# Mutating a nanobody against a Bacteroidales acyltransferase

The target is an acyltransferase from Bacteroidales, possibly a single domain of it: MIKQFFKRHFHFLIMLRAYFRYVYNTHIKVTKRSAYGYMSPNTIIEPPIFWTNQSLVYLDTCKIRRGMVLINSAGKFVVKKYSAIALNCTVVTGNHKPTVGVPHLVLGSAHINDTESDIIVEEEVWIGMNCTLLCGAHIGRGAIIGACSMVNKEIPPYAVAVGSPARVIASVFTIDEIIKHEERIYPEKERFSRVFLEELFATYFEGKKSIGLDNLSGDLEEIVRNKKAQFGLVY

The starting nanobody, numbered sequentially like the target, is: QVQLQESGGGLVQAGGSLRLSCAASGNIFGPASMGWYRQAPGKEREFVAAINTGGSTNYADSVKGRFTISRDNAKNTVYLQMNSLKPEDTAVYYCASRYSGYWGQGTQVTVSS

A model of the two together, with the target as the first chain:
């Protein structure tokens, strides 16, 4: 009776401490720039966010909406400039290889035959809500990943990719539109060459249409200028 | 911020071999998809070979079976092994970070008959 009362009271206090630790880790620690491998001053994150290993997260001039979960031990998660990741995305850098004689319950803790890779989101990627990025994912500049997609391999630059697993269905722009776009946004030494874009399109976009628009005008340019200032963009 | 430095070019007799290297520096966000391109005098730059982050390769038809691209991620270096060289392979060879758009300065390869 008395021992059982104290055991229940002590258990409740343990649960309270665990709750506040979870809230701290997902709402407070994630705002600490010094806890990241790199975080630019103008990166925007929206708690709650769960980083298993925040010291391996690298964020440059990007926006990550609430509900992100990263499961990593030694894998880096890199999000390059001008990228945006929508609500409730999941990133898993590791893979536990099924091994004869090892029950799956212990694979994660035993680390037998694990593989792990860095997951890189290049510049100006737009990842829709509820997407999953798995070991092997690498998303090229300017790609759009449709909501509810799973990426487990390279997605080429300027691809529109959807599904589980994600497949290329379109390009974001035509080659000429990409050249015009990058002349406006990227320094000359960072721009894709026409030679590269022709190789890219022959490989991934044969027979596919583009979805983007080339209609920026004086009225629209003022809206864009105001938003660039809001994000601290310098191009 | 990423810099690419090619090396290993030179003069070689037809039928000979050369190995080009491309060392990447300043790449603190992991390995990139890499490619080799070449430009002969009076011609446009053309694709030669590519290797992605997972190690899959792609080659121009004119070099298939003769050239091999490889990478050493520990050294941040990409290689182009060029065998059975022909005078038509004479060009300046450029290393590139394909998905980030960075180029090296180029290395001259000259194949004499």
């Amino acid at each position: 009776m008395i021992k059982q009362f104290f055991k229940r009271h002590f258990h409740f206090l343990i649960m309270l401490r665990a709750y506040f630790r979870y809230v701290y880790n997902t709402h407070i620690k994630v705002t600490k720039r010094s806890a990241y491998g790199y975080m630019s001053p103008n990166t925007i994150i929206e708690p709650p966010i769960f980083w298993t290993n925040q010291s391996l997260v690298y964020l440059d001039t990007c926006k990550i909406r609430r509900g992100m979960v990263l499961i990593n031990s030694a894998g880096k998660f890199v999000v390059k400039k001008y990228s945006a990741i929508a609500l409730n995305c999941t990133v898993v850098t590791g893979n536990h290889k099924p091994t004869v004689g090892v029950p799956h319950l212990v694979l994660g803790s035993a680390h037998i035959n694990d593989t792990e890779s860095d997951i890189i989101v290049e510049e100006e990627v737009w990842i829709g809500m509820n997407c999953t990025l798995l070991c092997g994912a690498h998303i090229g500049r300017g790609a759009i990943i449709g909501a509810c997609s799973m990426v487990n391999k390279e997605i080429p630059p300027y691809a529109v990719a959807v599904g589980s697993p994600a497949r290329v269905i379109a390009s974001v722009f035509t080659i000429d539109e990409i050249i015009k776009h990058e002349e406006r946004i990227y320094p000359e030494k960072e721009r894709f060459s026409r030679v590269f874009l022709e190789e890219l399109f022959a490989t991934y976009f044969e027979g596919k249409k583009s979805i983007g628009l080339d209609n920026l005008s004086g009225d629209l340019e003022e809206i864009v200028r105001n938003k660039k200032a809001q994000f601290g963009l310098v191009y | 911020q990423v810099q690419l430095q090619e090396s290993g070019g030179g003069l070689v007799q037809a039928g000979g071999s050369l190995r080009l290297s491309c060392a990447a520096s300043g790449n603190i966000f992991g390995p990139a998809s890499m490619g080799w391109y070449r430009q002969a005098p009076g011609k446009e730059r053309e694709f030669v070979a590519a290797i992605n982050t997972g190690g899959s390769t792609n080659y121009a038809d004119s070099v298939k079976g003769r050239f091999t691209i490889s990478r050493d991620n520990a050294k941040n270096t990409v290689y182009l092994q060029m065998n059975s060289l022909k005078p038509e392979d004479t060009a300046v060879y450029y290393c590139a970070s394909r998905y980030s758009g960075y180029w090296g300065q180029g290395t001259q390869v000259t194949v004499s008959s």

All structures here are computed, and every verdict on binding is a prediction drawn from them, with nothing measured.

Trial 1. The first mutation is Ser100→Lys in CDR3 of the starting design, which serves as the template. The serine's backbone hydrogen-bonds to the target's Arg141. With Ser100→Lys, the binder is predicted to bind the target far less tightly, and the mutation is dropped. The variant cannot be placed on the target reliably. Lysine could in principle make the same backbone bond, so its length or its charge near Arg141 may be the problem.

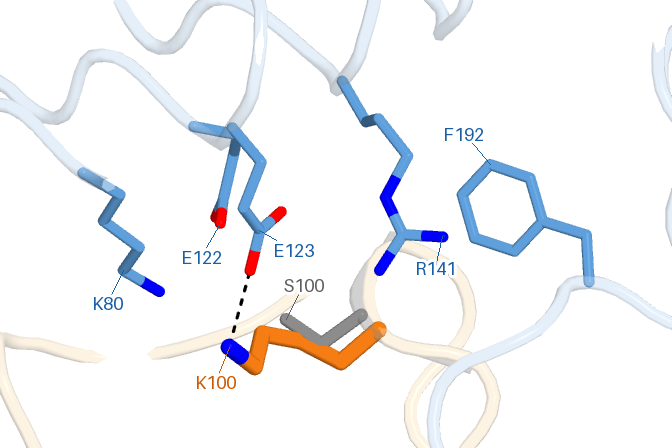
Ser100→Lys beside target Glu122, Glu123 and Arg141, with the old side chain in gray, the new one in orange and target residues in blue. In every panel, a dashed line is a polar contact in that particular model; a bond that most other predictions lack is treated as absent in the text.

Trial 2. Phe29→Lys + Arg98→Glu changes CDR1 and CDR3. Phe29 rests on the target's Tyr58 and Val78, while Arg98 lies against target Phe196 and forms a salt bridge with Glu199. Against the target, the pair makes for a worse binder in the prediction, so the template stands. No dependable complex emerges. Glutamate could repel Glu199 and lysine is a poor match for a hydrophobic patch, but their effects cannot be separated.

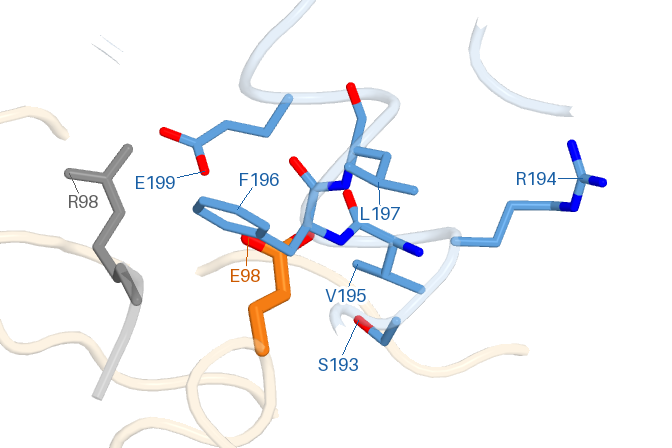
Arg98→Glu laid onto the template's pose, near target Phe196 and Glu199.

Trial 3. Thr53→Val + Asn58→Trp alters CDR2. Thr53 touches the target's His138 and hydrogen-bonds to Glu154 through backbone and side chain, while the binder's Asn58 only grazes target Glu199. This variant shows poorer predicted binding and is set aside. Its position on the target is uncertain. Valine has threonine's shape without the hydroxyl, which may cost a bond to Glu154, though the bulky tryptophan could equally be responsible.

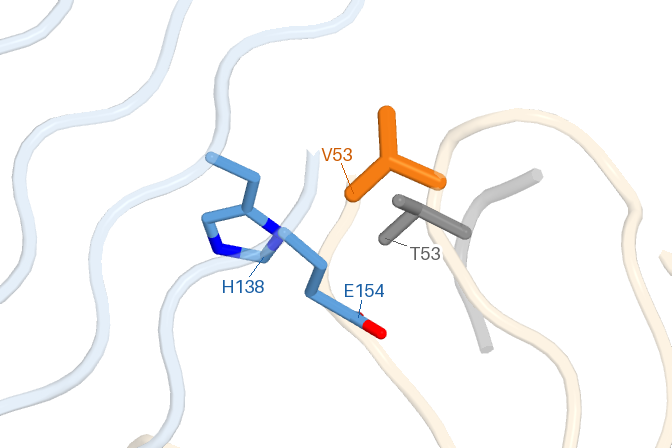
Thr53→Val with target His138 and Glu154.

Trial 4. Arg98→Lys + Ser100→Gly replaces the CDR3 arginine that meets target Phe196 and Glu199, and the serine whose backbone binds target Arg141. Once these are in the sequence, affinity is expected to be much lower, and neither is kept. The model finds no trustworthy placement. Lysine retains the charge but lacks arginine's flat guanidinium group, and glycine may loosen the loop. Either could matter.

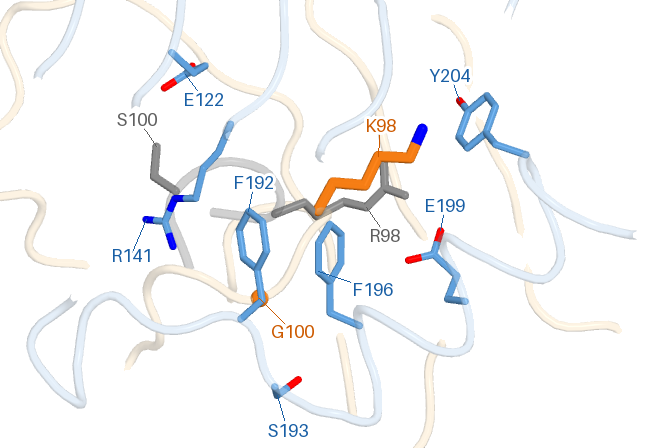
Arg98→Lys + Ser100→Gly laid onto the template's pose, with target Arg141, Phe196 and Glu199.

Trial 5. Next comes Asn52→Trp + Tyr99→Phe. Asn52 in CDR2 leans on the target's Glu154, and Tyr99 in CDR3 hydrogen-bonds to that glutamate while touching target Pro157 and Phe196. With these mutations, the binder appears in the model to bind less tightly, leaving the template unchanged. The new contacts cannot be read with confidence. Both mutations put a more hydrophobic group beside Glu154, which plausibly leaves its charge poorly satisfied.

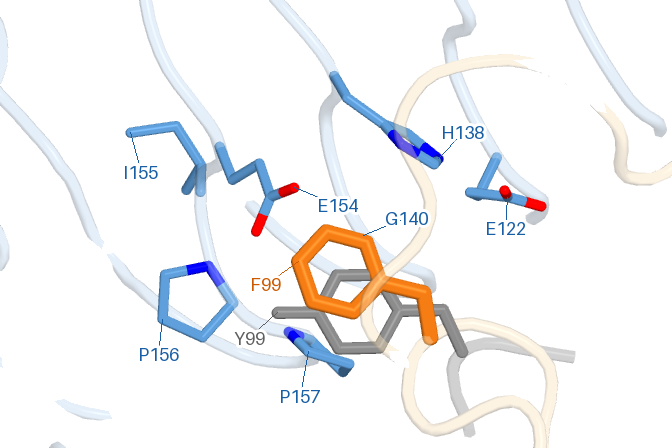
Tyr99→Phe among target His138, Glu154 and Pro157.

Trial 6. Asn52→Pro changes only the CDR2 residue lying against target Glu154. The mutation makes for a worse predicted binder and is discarded. No reliable arrangement of the two proteins results. Proline restricts the backbone, so it may distort the loop that presents the binder's Thr53 to Glu154.

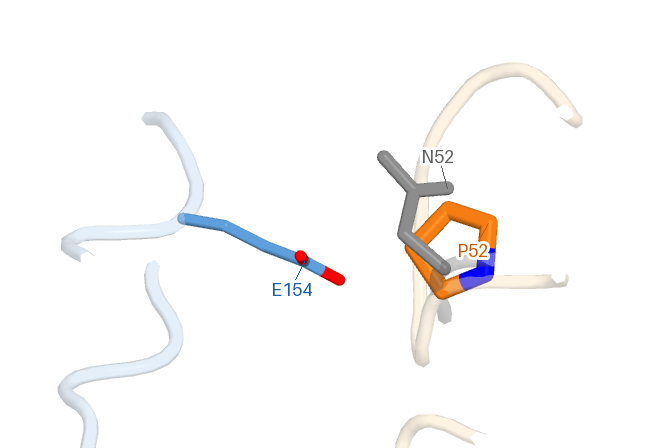
Asn52→Pro next to target Glu154.

Trial 7. Arg98→Phe puts an aromatic ring in place of the arginine that contacts Phe196 and Glu199 on a target helix. The Arg98→Phe variant shows much poorer computed binding and is not carried forward. Its pose is unresolved. A ring might suit Phe196, but it cannot form a salt bridge with Glu199. Since this mutation comes alone, it suggests that hydrophobic packing is not enough at this position.

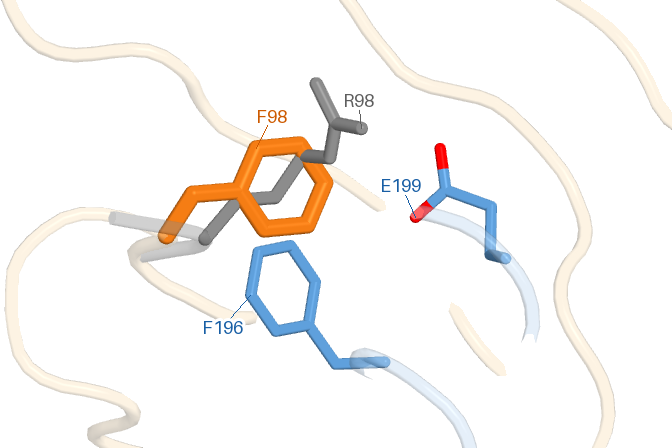
Arg98→Phe laid onto the template's pose, beside target Phe196 and Glu199.

Trial 8. Tyr99→Trp enlarges the CDR3 ring that sits against target Pro157 and Phe196 and bonds to Glu154. Once it is in the sequence, predicted affinity is lower, and the template stays. The complex is too uncertain to interpret. Tryptophan can donate a hydrogen bond, but from a different place than tyrosine's hydroxyl, so it may fail to reach Glu154.

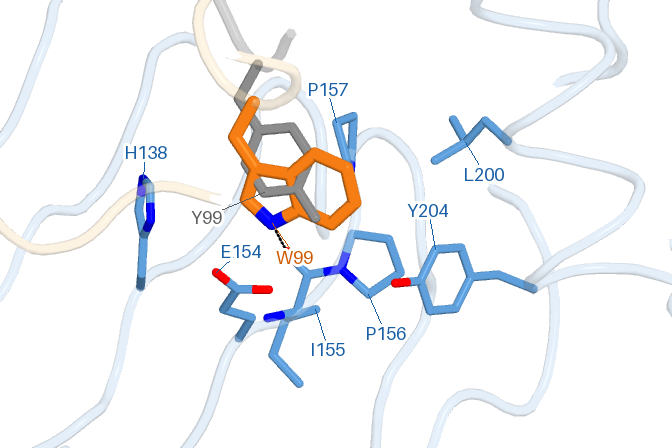
Tyr99→Trp with target His138, Glu154, Pro157 and Tyr204.

Trial 9. Gly30→Ser + Tyr99→Arg pairs a CDR1 change with another replacement of the tyrosine that binds target Glu154. Gly30 only brushes the target's Asp118 and Ile120. With these mutations, the binder is predicted to bind more tightly, and the variant becomes the template. Arg99 forms a salt bridge with Glu154, lies against target Glu122, His138 and Gly140, and bonds backbone to backbone with Arg141. Ser30 just reaches Ile120. Elsewhere, the binder's Ile28 gains contact with target Tyr58, Gly101 bonds to the backbone of target Arg191, and Tyr102 bonds to target Glu123. Binder Asn52 lets go of Glu154, and Ser100 of Arg141. A long, positive side chain among glutamates is the likely benefit, although this trial does not isolate it.

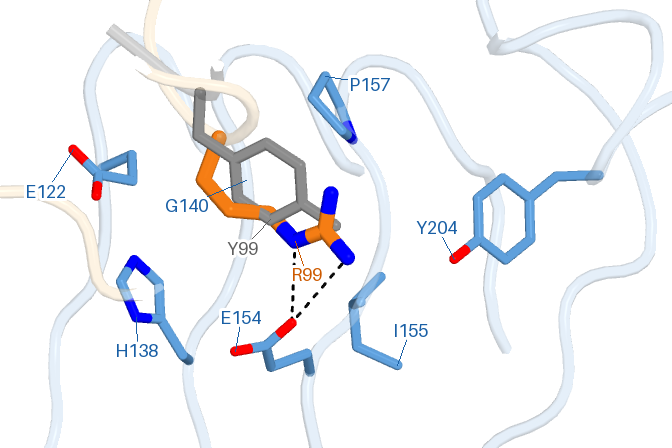
Tyr99→Arg among target Glu122, His138, Gly140 and Glu154.

Trial 10. Arg99→Leu + Ser100→His replaces the arginine paired with target Glu154 and the serine, which now hydrogen-bonds to target Glu123. Against the target, this makes for a far worse binder in the model, and both mutations are dropped. Leu99 touches target His138, Glu154 and Pro157, without the salt bridge or the bond to Arg141, and His100 bonds to target Glu122. The binder's Ser33 gains bonds to Glu154, but its Thr53, Gly101 and Tyr102 each lose hydrogen bonding. The loss of charge and a shifted CDR3 may both contribute.

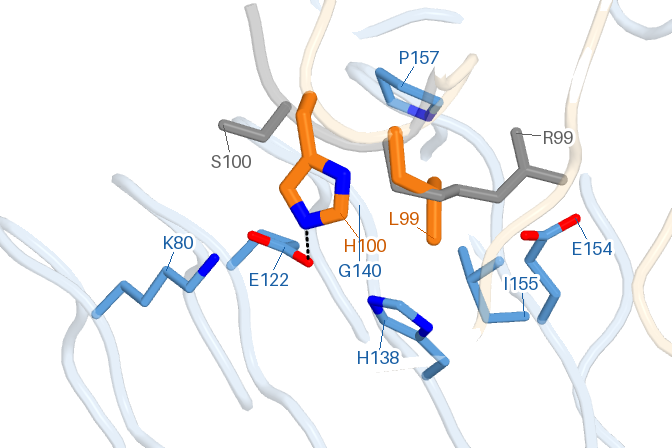
Arg99→Leu + Ser100→His near target Glu122, His138, Glu154 and Pro157.

Trial 11. Ile28→Pro + Asn58→Lys changes the CDR1 isoleucine resting on the target's Tyr58 and the CDR2 asparagine at the fringe of target Glu199. The variant shows better predicted binding and takes over as the template. Pro28 contacts the target's Lys76 and Val78 as well as Tyr58, and the binder's Lys58 forms a salt bridge with Glu199. Both are plausible gains, since a compact ring can nestle against a hydrophobic surface and lysine brings reach and a complementary charge.

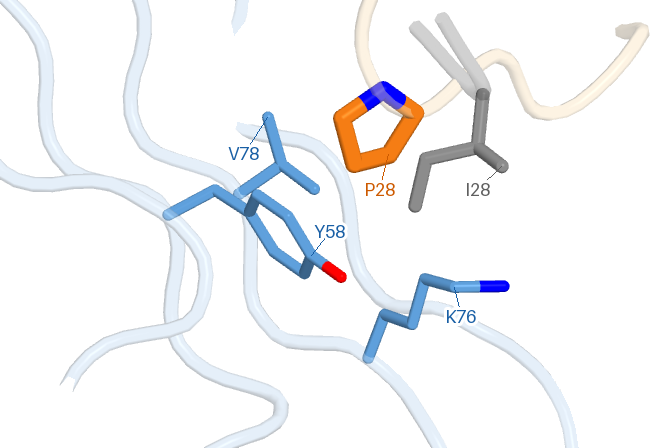
Ile28→Pro against target Tyr58, Lys76 and Val78.

Trial 12. Phe29→Ile changes a CDR1 residue that has no consistent contact with the target in the current template. Once Phe29→Ile is in the sequence, affinity is expected to be higher, and this variant is the new template. Ile29 only skims target Lys76 and Asp118. The binder's framework Arg45 gains contact with target Val195, while its Tyr102 loses the bond to Glu123. These contacts do not explain the result well, and the effect may be indirect, through the shape of CDR1.

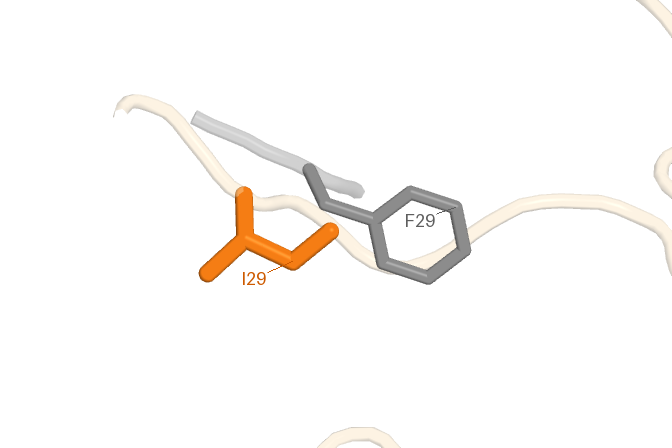
Phe29→Ile, with no target residue close enough to be drawn.

Trial 13. Pro28→Ile + Arg99→Tyr restores two starting residues. Pro28 sits on target Tyr58, Lys76 and Val78, and Arg99 engages Glu154 and the loop around target Arg141. With both reversions, the binder is predicted to bind far less tightly, so the template holds. Ile28 keeps Tyr58 and Val78 but misses Lys76. Tyr99 hydrogen-bonds to Glu154 and lies toward target Pro156 and Pro157, giving up the salt bridge and the Arg141 bond. The binder's Ser30 loses the hold on target Asp118 that it has in the template. New packing by binder Tyr37 on Phe196 and Thr53 on Glu154 apparently does not compensate.

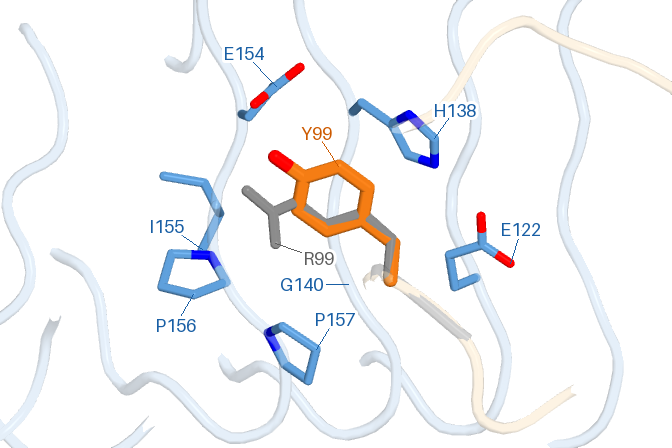
Arg99→Tyr with target Glu122, Glu154, Pro156 and Pro157.

Trial 14. In Ser30→Asp + Arg98→Ile, the outgoing serine hydrogen-bonds to target Asp118 and touches Ile120, and the arginine still meets target Phe196 and Glu199. The pair makes for a much worse predicted binder and is not kept. No convincing complex forms in the model. Aspartate would face another acid, and isoleucine cannot pair with Glu199, so either could account for the drop.

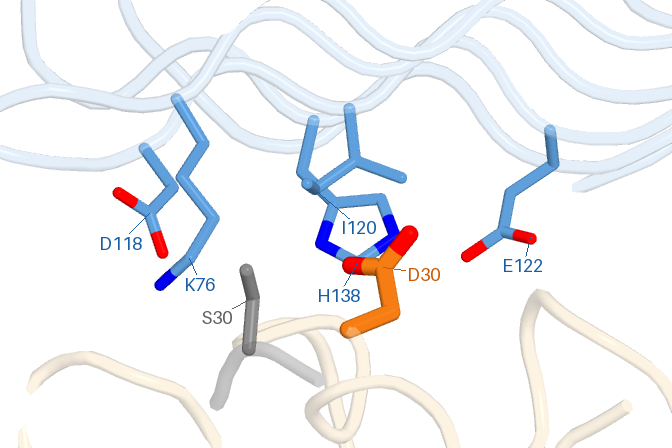
Ser30→Asp laid onto the template's pose, near target Lys76, Asp118 and Ile120.

Trial 15. Pro28→Ile now comes alone, replacing the ring that rests on target Tyr58, Lys76 and Val78. This variant shows poorer computed binding, and proline stays. Ile28 again misses Lys76, while binder Ser30 leaves Asp118 and Arg45 leaves Val195. Gains elsewhere (binder Pro31 with His138, Thr53 with Glu154 and Tyr102 with Glu123) seem not to make up for this. Proline therefore helps in its own right, perhaps by holding CDR1 in place. The larger drop in trial 13 suggests that Arg99 contributes too.

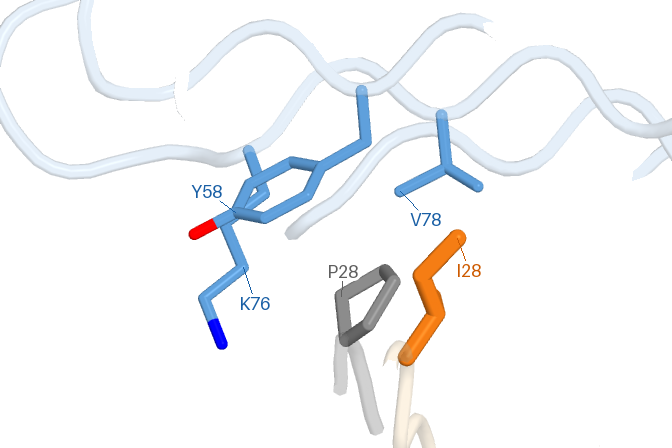
Pro28→Ile beside target Tyr58, Lys76 and Val78.

Trial 16. Tyr102→Asp changes the CDR3 residue that lies against the target's Glu190. Once it is in the sequence, predicted affinity is far lower, and the template is retained. The binder has no well-defined position on the target. Aspartate removes a broad packing surface and brings a negative charge close to Glu190 and Glu123, which probably repel it.

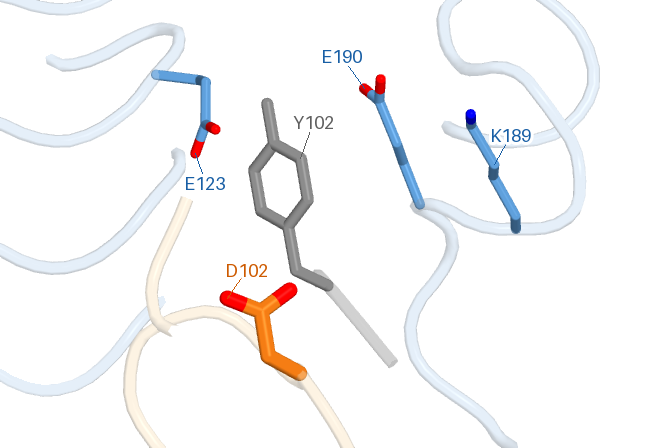
Tyr102→Asp with target Glu123, Lys189 and Glu190.

Trial 17. Ser100→Gly + Gly101→Lys alters neighbors in CDR3. Ser100 hydrogen-bonds to target Glu123, and Gly101 pairs its backbone with that of target Arg191. With these mutations, the binder is expected to bind much less tightly, and they are left out. The modelled pose is unreliable. Glycine at 100 has no hydroxyl to offer, and lysine at 101 may crowd a close backbone approach, but the two effects remain entangled.

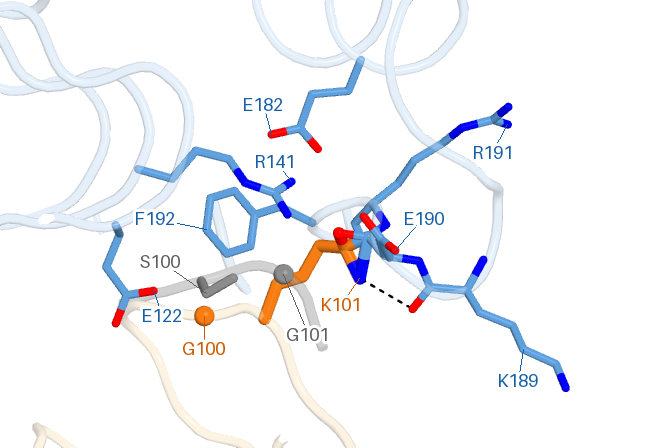
Ser100→Gly + Gly101→Lys among target Glu122, Arg141, Glu190 and Arg191.

The best design overall is the template from trial 12, carrying Ile28→Pro + Phe29→Ile + Gly30→Ser + Asn58→Lys + Tyr99→Arg. It is predicted to bind far better than the starting nanobody, and its interface is modelled with confidence.

Its sequence is: QVQLQESGGGLVQAGGSLRLSCAASGNPISPASMGWYRQAPGKEREFVAAINTGGSTKYADSVKGRFTISRDNAKNTVYLQMNSLKPEDTAVYYCASRRSGYWGQGTQVTVSS

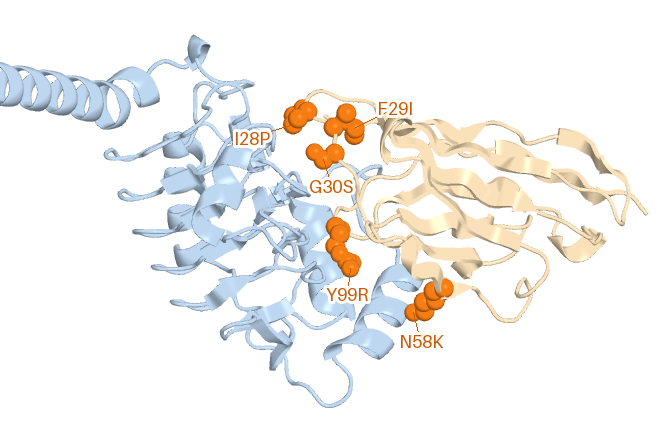
The final complex, with the target in pale blue, the binder in pale orange and the side chains that differ from the start as orange spheres.

For this target, the predictions favor positive side chains that can reach its glutamates. The binder's Arg99 pairs with target Glu154, and its Arg98 and Lys58 pair with Glu199, with Arg98 also covering Phe196. Small hydroxyl side chains suit the other polar contacts: binder Thr53 with Glu154, Ser100 with Glu123 and Ser30 with Asp118. In CDR1, the predictions prefer proline at 28 against target Tyr58, Lys76 and Val78, and isoleucine over phenylalanine at 29.

They also favor keeping Gly101 for its backbone bond to target Arg191 and Tyr102 for its packing on Glu190. The framework residues were never mutated, but binder Tyr37 and Arg45 rest on target Val195, and Trp103 engages target Lys189, Arg191 and Ser193.

The changes to avoid, on these predictions, are hydrophobic replacements at binder positions 98 and 99, proline at 52, and acids facing the target's acids, most clearly at 102. Positive charge needs the right place as well: lysine is disfavored at 100, and every variant that replaces Ser100 or Arg98 is predicted to bind worse.